# Editing a minibinder against a Streptomyces pyridoxamine 5'-phosphate oxidase family protein

The surface covered on this target, a pyridoxamine 5'-phosphate oxidase family protein from Streptomyces, combines several strands, a short turn leading into a helix, and a loop with both nonpolar and charged side chains.

Target sequence: MLTNDGFRSLDRPECLRLLAEVPVGRVVYTRQALPAVLPVNFALDPDSSVLLRTSAGSDLVRAVDGVVVAFEADAFDARSRSGWSVVVTGQARVVTDPAEHERLLRTGPHSWMPIRDDVFIRIESAMVTGRELVDLRTTAG

Starting binder, 64 residues: SNDDDDEKFEVILDIIDKDGEEERATFEADNKKELDFLLSFLIFQAENEYADVVEKYSIEVKKL

Predicted structure:
Amino acid sequence: MLTNDGFRSLDRPECLRLLAEVPVGRVVYTRQALPAVLPVNFALDPDSSVLLRTSAGSDLVRAVDGVVVAFEADAFDARSRSGWSVVVTGQARVVTDPAEHERLLRTGPHSWMPIRDDVFIRIESAMVTGRELVDLRTTAG
Amino acid sequence: SNDDDDEKFEVILDIIDKDGEEERATFEADNKKELDFLLSFLIFQAENEYADVVEKYSIEVKKL
């Protein structure tokens, strides 16, 4: 807890722990020389990579393989006026190995779209930064 | 207090894919914030991530 301004920088273990609390984040990438932001289902792999699940026909699949991207997730509670945000920056790669794909079907992120046309993308967690907003109303006591 | 926790919703997503197959998913949202997020996510996914495979979709929201 740093100050009364309500912001605290998060270290890597804290960031990774918080990412596990939400099922959806946003990948930020370049499409046709413009920034694009795409909400996706995700999970963390045991090696702390961010695993995305998307449609095989998705623009994302074609745009990010081998490219450095950003991935952001957050949670905010309007009642307590507190929350956090985490950004992961790293190289994305489409999972093409059949054995790895099969494993991820069993243990990877769950897609909310009821369509069986899934591809997995792995984002290396090369840089992880995060911030926490704490509810200043609860610190007065 | 915030009464958002007293408003629960059921969300029903129906999809017809480009082969004519029908699929359905059902979700619950425990408050309006979760509902707004869920609706935005499902619409965006259907129109972007899964646009190449979704022919038609509909979303129904029921207050519980």
């Amino acid at each position: 807890m740093l100050t009364n301004d309500g912001f605290r920088s998060l270290d890597r273990p804290e960031c990774l722990r918080l990412l596990a609390e939400v099922p959806v984040g946003r990948v930020v990438y370049t499409r046709q020389a413009l920034p694009a932001v795409l909400p996706v289902n995700f999970a963390l792999d045991p090696d702390s990579s961010v695993l995305l699940r998307t449609s095989a026909g998705s623009d994302l699949v074609r745009a990010v393989d081998g490219v450095v991207v950003a991935f952001e997730a957050d949670a905010f509670d309007a009642r307590s006026r507190s929350g956090w945000s985490v950004v992961v920056t790293g190289q994305a790669r489409v999972v093409t190995d059949p054995a790895e794909h099969e494993r991820l079907l069993r243990t990877g992120p769950h897609s909310w779209m009821p369509i069986r046309d899934d591809v997995f993308i792995r984002i290396e967690s090369a840089m992880v930064t995060g911030r926490e907003l704490v509810d200043l109303r609860t610190t007065a006591g | 207090s915030n009464d958002d926790d007293d408003e629960k919703f059921e969300v029903i997503l129906d999809i017809i894919d480009k082969d004519g197959e029908e699929e359905r998913a059902t979700f619950e949202a425990d408050n309006k914030k979760e509902l707004d997020f869920l609706l935005s996510f499902l619409i965006f996914q259907a129109e972007n991530e899964y646009a190449d495979v979704v022919e038609k979709y509909s979303i129904e929201v029921k207050k519980l």

All structures are computed, and every verdict on binding comes from a predicted interface score, not a measurement. Each variant is made from the working design, the best so far, and compared with it. Edited positions always belong to the binder.

## D5F, L13A and F41L

D5 sits in the first helix, L13 in the first strand and F41 in the second helix. Their contacts are unknown because the starting design cannot be placed reliably on the target. This variant is inferior by the score and is dropped. Its placement is also uncertain, so contacts offer no explanation.

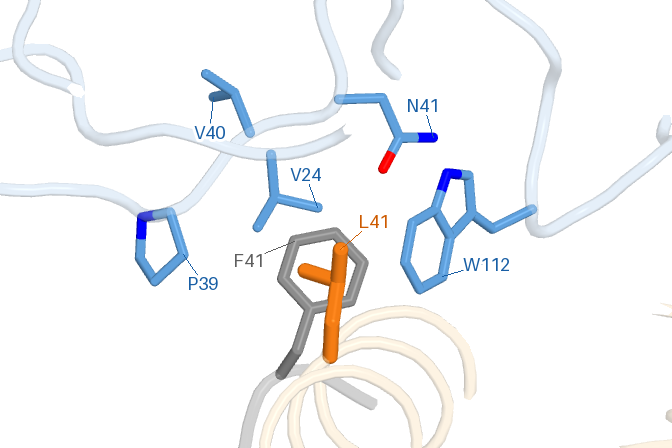
F41L with the old side chain in gray, the new one in orange, and target V24, P39, V40, N41 and W112 in blue. These views use one predicted model apiece and draw its polar contacts as dashes; some don't hold up in repeat predictions, and the text doesn't count them.

## D5E, E7A and E60T

These edits fall in the first helix, a loop and the third strand, at positions with no known partners. The score is essentially unmoved, and the starting design stays. Removing some negative charge here yields no dependable binding mode.

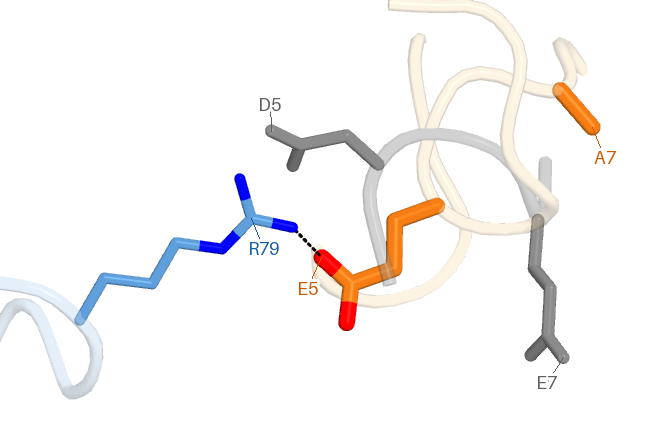
D5E and E7A, shown with target R79.

## L13I, E49Q and Y50F

L13 changes shape, while loop residues E49 and Y50 lose a charge and a hydroxyl, respectively. None has established contacts. Together the edits are expected to help, and they enter the working design.

The binder now has a well-defined position. I13 rests on target M113 and P114. Q49 touches target L38 and hydrogen-bonds to the backbone of R53, and F50 nestles among target T54, S55, M113 and I115. A less polar loop is probably easier to bury, though no edit can be credited alone.

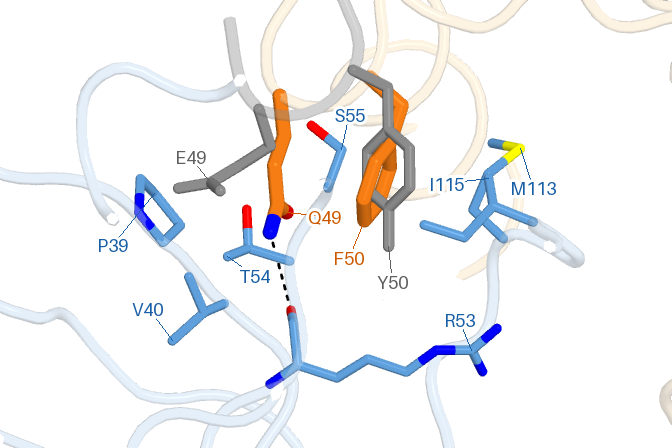
Y50F and E49Q beside target R53, T54, S55, M113 and I115.

## F27Y, L42F and Q45M

F27 in the second strand and L42 in the second helix lie against target W112. Q45, in the same helix, touches target M113 and hydrogen-bonds to its backbone and to target N41. The variant is far inferior by the score and is discarded. It no longer docks reliably, perhaps because the larger residues crowd the tryptophan or methionine cannot replace the amide's hydrogen bonds.

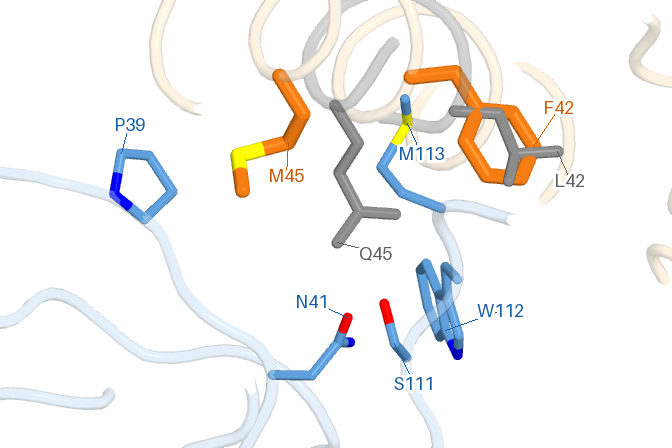
Q45M and L42F near target N41, W112 and M113.

## I15V and E23L

I15 in the first strand touches target P114. E23 in the second lies against target P114 and R116, forming a salt bridge with the arginine. This pair is superior by the score and is carried forward.

V15 retains the proline contact, and L23 spans target P114, I115 and R116. Binder D17 and D19 take over the pairing with R116, while binder L42 gains target M113. The likely benefit is more nonpolar cover for the target loop without leaving its arginine unpaired.

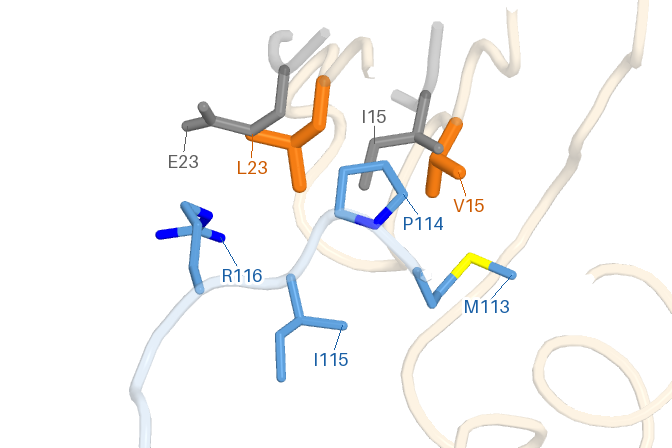
E23L and I15V along target M113, P114, I115 and R116.

## V15I and L23Y

V15, on target P114, reverts to isoleucine, and L23, across target P114 to R116, becomes aromatic. These edits are expected to hurt and are not kept. I15 adds target M113, but Y23 misses R116, and binder Q45 loses its hydrogen bond to the M113 backbone. The extra bulk may shift the sheet against the target loop.

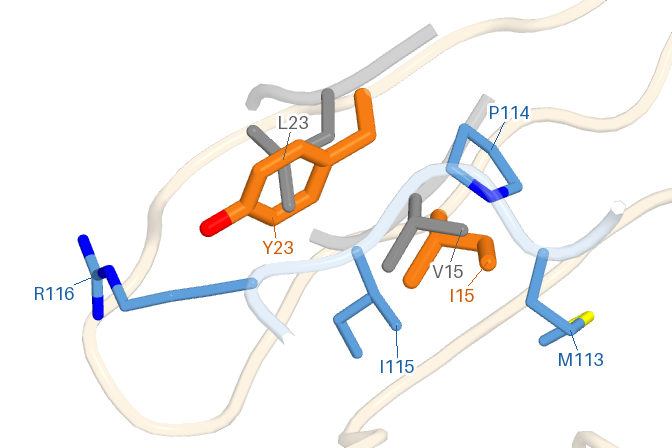
L23Y and V15I with target M113 through R116.

## L23F, Q45E and Q49Y

L23 covers target P114 to R116, Q45 hydrogen-bonds to target N41 and the M113 backbone, and Q49 touches target L38 and hydrogen-bonds to T54. By the score the variant is inferior, so the working design stands.

F23 keeps the same neighbors and Y49 adds target V40 and L60. E45, however, loses the glutamine's hydrogen bonds, and binder E21 replaces D17 and D19 in pairing with target R116. One plausible cost is a carboxylate at 45, which cannot donate a hydrogen bond.

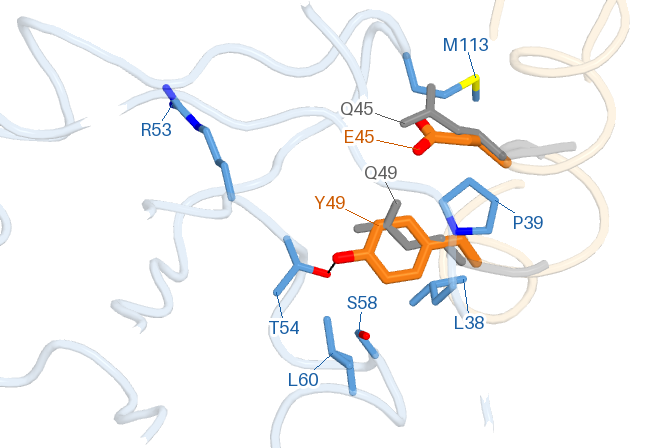
Q49Y and Q45E among target L38, T54, L60 and M113.

## Q45M, Q49E and F50A

Q45 engages target N41 and M113, Q49 meets target L38 and T54, and F50 sits between target T54, S55, M113 and I115. The combination is expected to hurt badly and is rejected. No trustworthy placement remains. Losing the ring probably leaves a hollow, and losing the amides may compound the damage.

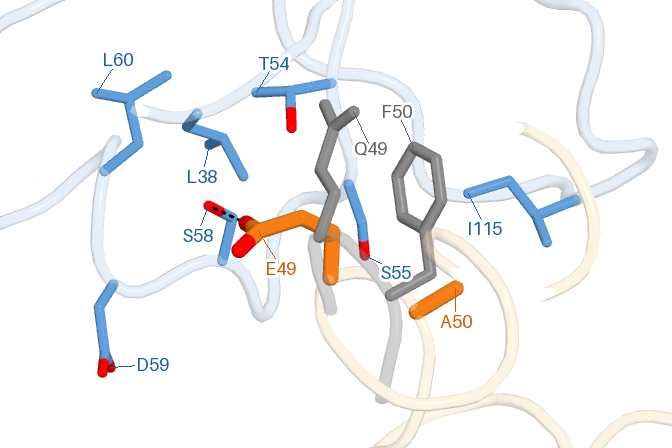
Q49E and F50A near target L38, T54, S55 and I115.

## L23K and L38I

L23 contacts target P114 to R116, and binder L38, in the second helix, leans on target W112. The result is roughly a tie, and neither edit is adopted. K23 still reaches target P114 and I115, and I38 keeps W112. Binder D17 and D19 lose their salt bridges to target R116, which suggests that these are dispensable here.

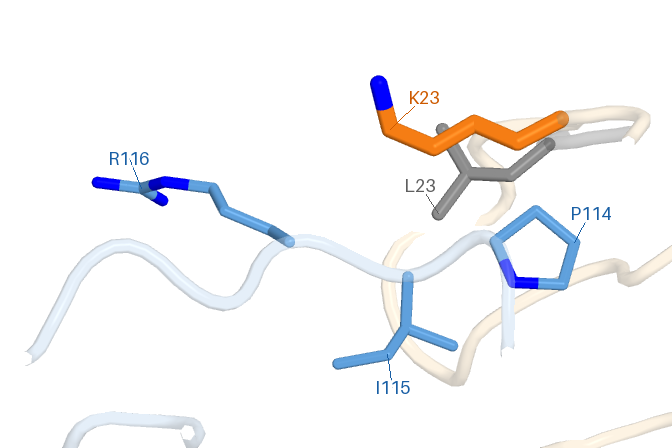
L23K beside target P114, I115 and R116.

## F27L and V54I

F27 rests against target W112, whereas loop residue V54 has no lasting contact. The edits are expected to help, and both join the working design. L27 stays on the tryptophan, and the longer I54 reaches target M113. Either the added nonpolar contact or an easier fit beside W112 could account for the gain.

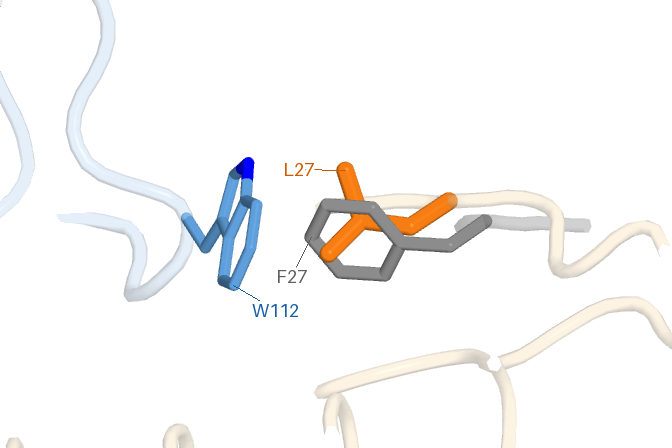
F27L next to target W112.

## E22K and F44H

E22 in the second strand has no regular target partner, and F44 in the second helix covers target L38 and P39. Superior by the score, this variant becomes the working design. Neither new residue holds a contact, although binder F41 now touches target N41. The contacts do not clearly explain the improvement.

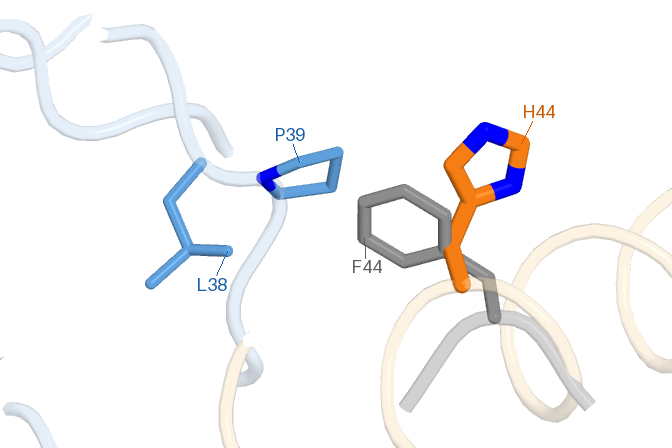
F44H with target L38 and P39.

## D30E and K56R

D30 in a loop and K56 in the third strand make no consistent contact with the target. The score is about level, leaving the working design unchanged. The replacements preserve charge and also stay off the interface, which probably explains the indifference.

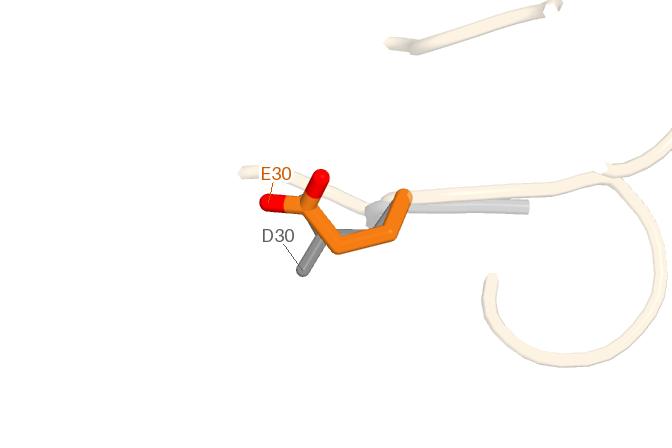
D30E, with no target residue near enough to draw.

## L23F and F50V

L23 lies along target P114 to R116, and F50 links target T54 and S55 with M113 and I115. This pair is expected to hurt and is set aside. F23 keeps the leucine's partners, but V50 reaches only M113 and I115. Binder E21 again replaces D17 and D19 in pairing with target R116. Valine seems too short to span the pocket, though F23 may share the blame.

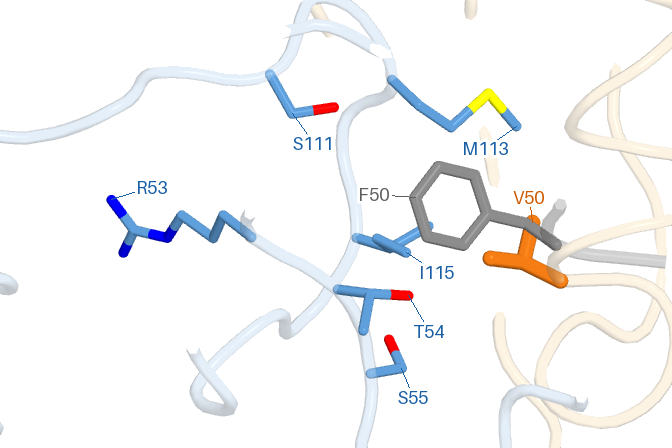
F50V amid target T54, S55, M113 and I115.

## L27F and D52Y

L27 touches target W112, and loop residue D52 grazes target G57 and D59. The variant is inferior by the score and is not retained.

F27 keeps the tryptophan contact. Y52 lies on target G57 and S58 and hydrogen-bonds to S55 and the S58 backbone. Meanwhile binder V53 leaves G57, and binder Q45 loses its bond to target N41. The tyrosine may displace existing packing, or restoring F27 may undo an earlier gain.

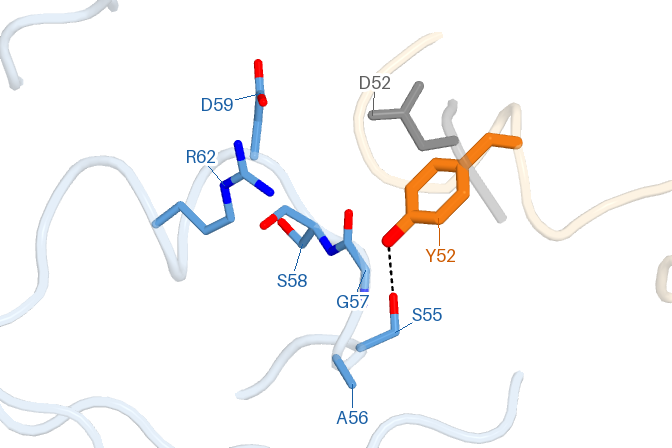
D52Y beside target S55, G57, S58 and D59.

## L42Q and F50Y

L42 sits on target W112 and M113, and F50 contacts target T54, S55, M113 and I115. Making both more polar is expected to hurt, so the working design holds.

Q42 hydrogen-bonds to the W112 backbone and keeps M113, but gives up packing against the tryptophan. Y50 retains the ring's contacts and bonds to the backbone of target R53, while binder I54 moves from target M113 to I115. The new hydrogen bonds may not repay the cost of stripping water from these polar groups.

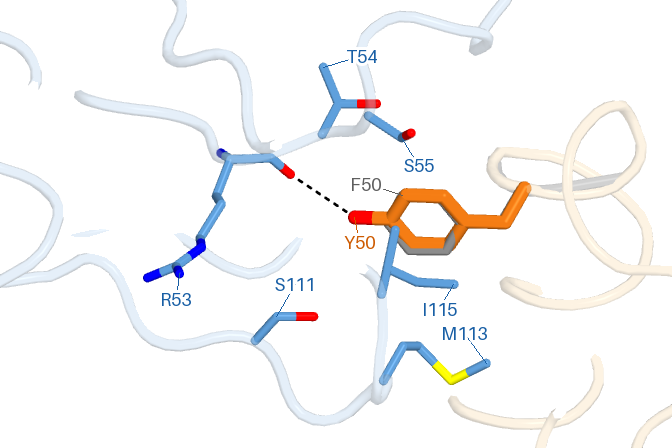
F50Y with target R53, T54, S55, M113 and I115.

## A25G, N48G and E60T

A25 in the second strand contacts target P114, loop residue N48 brushes target L38, and E60 has no stable partner. The variant is superior by the score, and all three edits are kept.

The glycines only skim the same neighbors, and T60 stays off the interface. Binder L23 loses target R116, Q49 loses target L38, and Q45 loses its hydrogen bond to target N41. These losses do not explain the gain; glycine might permit a more comfortable backbone shape.

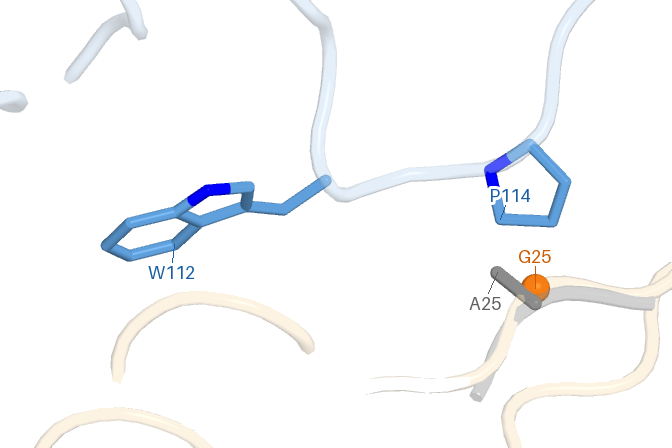
A25G near target W112 and P114.

## F41L and D52R

F41 is surrounded by target V24, P39, V40, N41 and W112, while D52 lightly meets target G57, D59 and R62. By the score this variant is far inferior, and it is discarded.

L41 retains only V24 and W112. R52 forms a salt bridge with target D59 but approaches the like charge of target R31, and binder Q45 comes off target M113. An underfilled pocket and charge repulsion are both plausible causes.

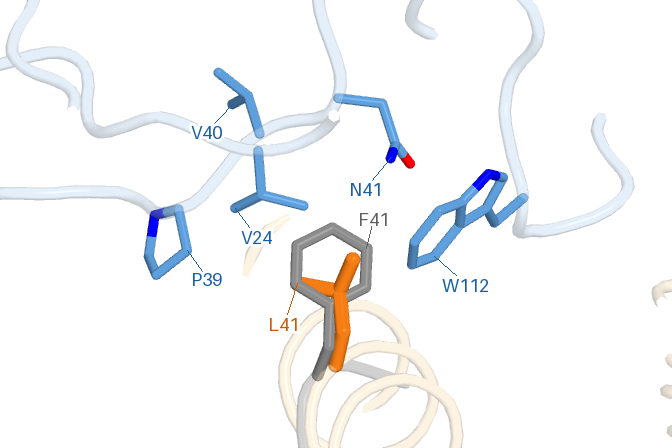
F41L among target V24, P39, V40, N41 and W112.

## Q45S, D52Y and V53Q

Q45 rests on target M113, D52 skirts target G57, D59 and R62, and loop residue V53 touches target S55 and G57. The edits are expected to hurt and are left out.

S45 keeps M113. Y52 lies on and hydrogen-bonds to target S55 and G57, while Q53 touches target I115 and bonds to S55 and the R116 backbone. Binder Q49 loses its bond to the backbone of target R53. The new polar contacts may come at the expense of the loop's earlier fit.

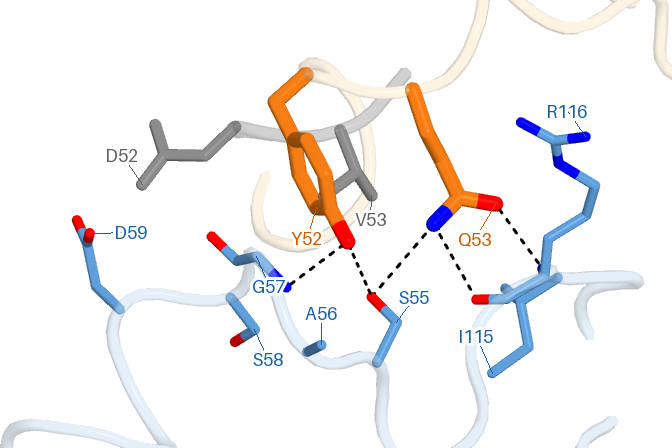
D52Y and V53Q with target S55, G57, I115 and R116.

## D17Y, R24A and L38Y

D17 in the first strand forms a salt bridge with target R116, R24 in the second just reaches target P114, and binder L38 contacts target W112. This variant is expected to hurt greatly and is rejected.

Y17 lies against R116 and hydrogen-bonds to the P114 backbone, A24 remains marginal, and Y38 stays on W112. Farther away, binder Q49 loses its bond to target R53, and binder F50 loses target T54. The bulky tyrosines may shift the whole binder, though their effects cannot be separated.

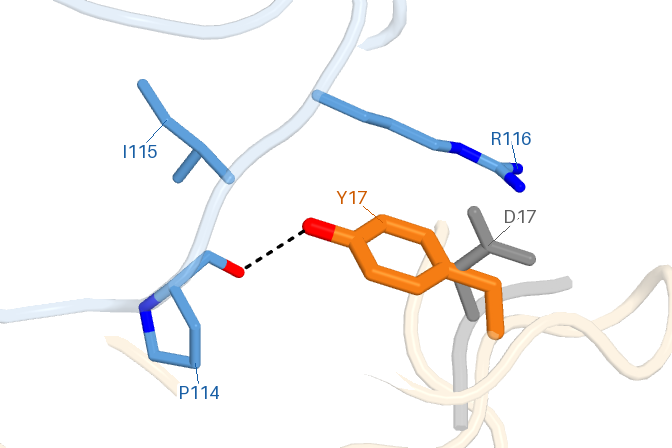
D17Y beside target P114, I115 and R116.

## The resulting design

The best design carries L13I, I15V, E22K, E23L, A25G, F27L, F44H, N48G, E49Q, Y50F, V54I and E60T. It is far superior to the start by the score, and its interface is predicted with confidence.

Final sequence: SNDDDDEKFEVIIDVIDKDGEKLRGTLEADNKKELDFLLSFLIHQAEGQFADVIEKYSITVKKL

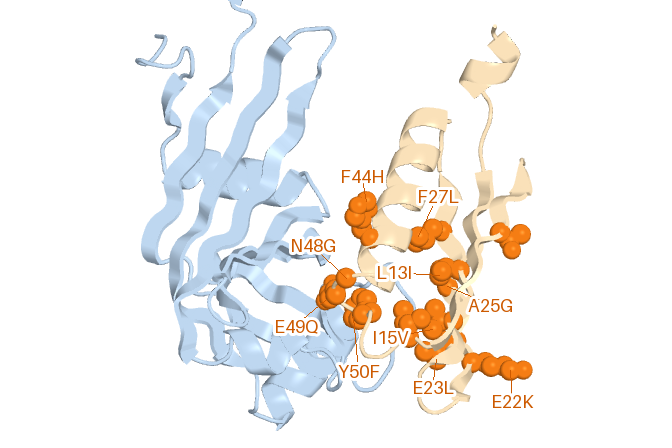
The final complex, with the target in pale blue, the binder in pale orange, and side chains that differ from the start as orange spheres.

## What this target wants from a binder

The predictions favor nonpolar cover for the target loop from W112 to I115. Binder L27, F37, L38, F41 and L42 gather around the tryptophan, while the aliphatic I13, V15, L23 and I54 cover the rest. Phenylalanine is favored at binder 41 and 50, where each ring connects that loop to the target's strands.

Among polar residues, the predictions favor neutral glutamines: binder Q45 against target M113, and binder Q49 hydrogen-bonded to target T54 and the R53 backbone. Compact binder V53 suits target S55 and G57. Binder D17 and D19 complement target R116, although their salt bridges appear less important than the packing.

The predictions disfavor variants with smaller residues at binder 41 or 50, aromatics at 23, bulky residues at 52, tyrosines at 17 and 38 together, or replacements for L42 and Q45. These lessons are inferred from combined edits. Extra hydrogen bonds are not expected to help when they disturb the nonpolar fit.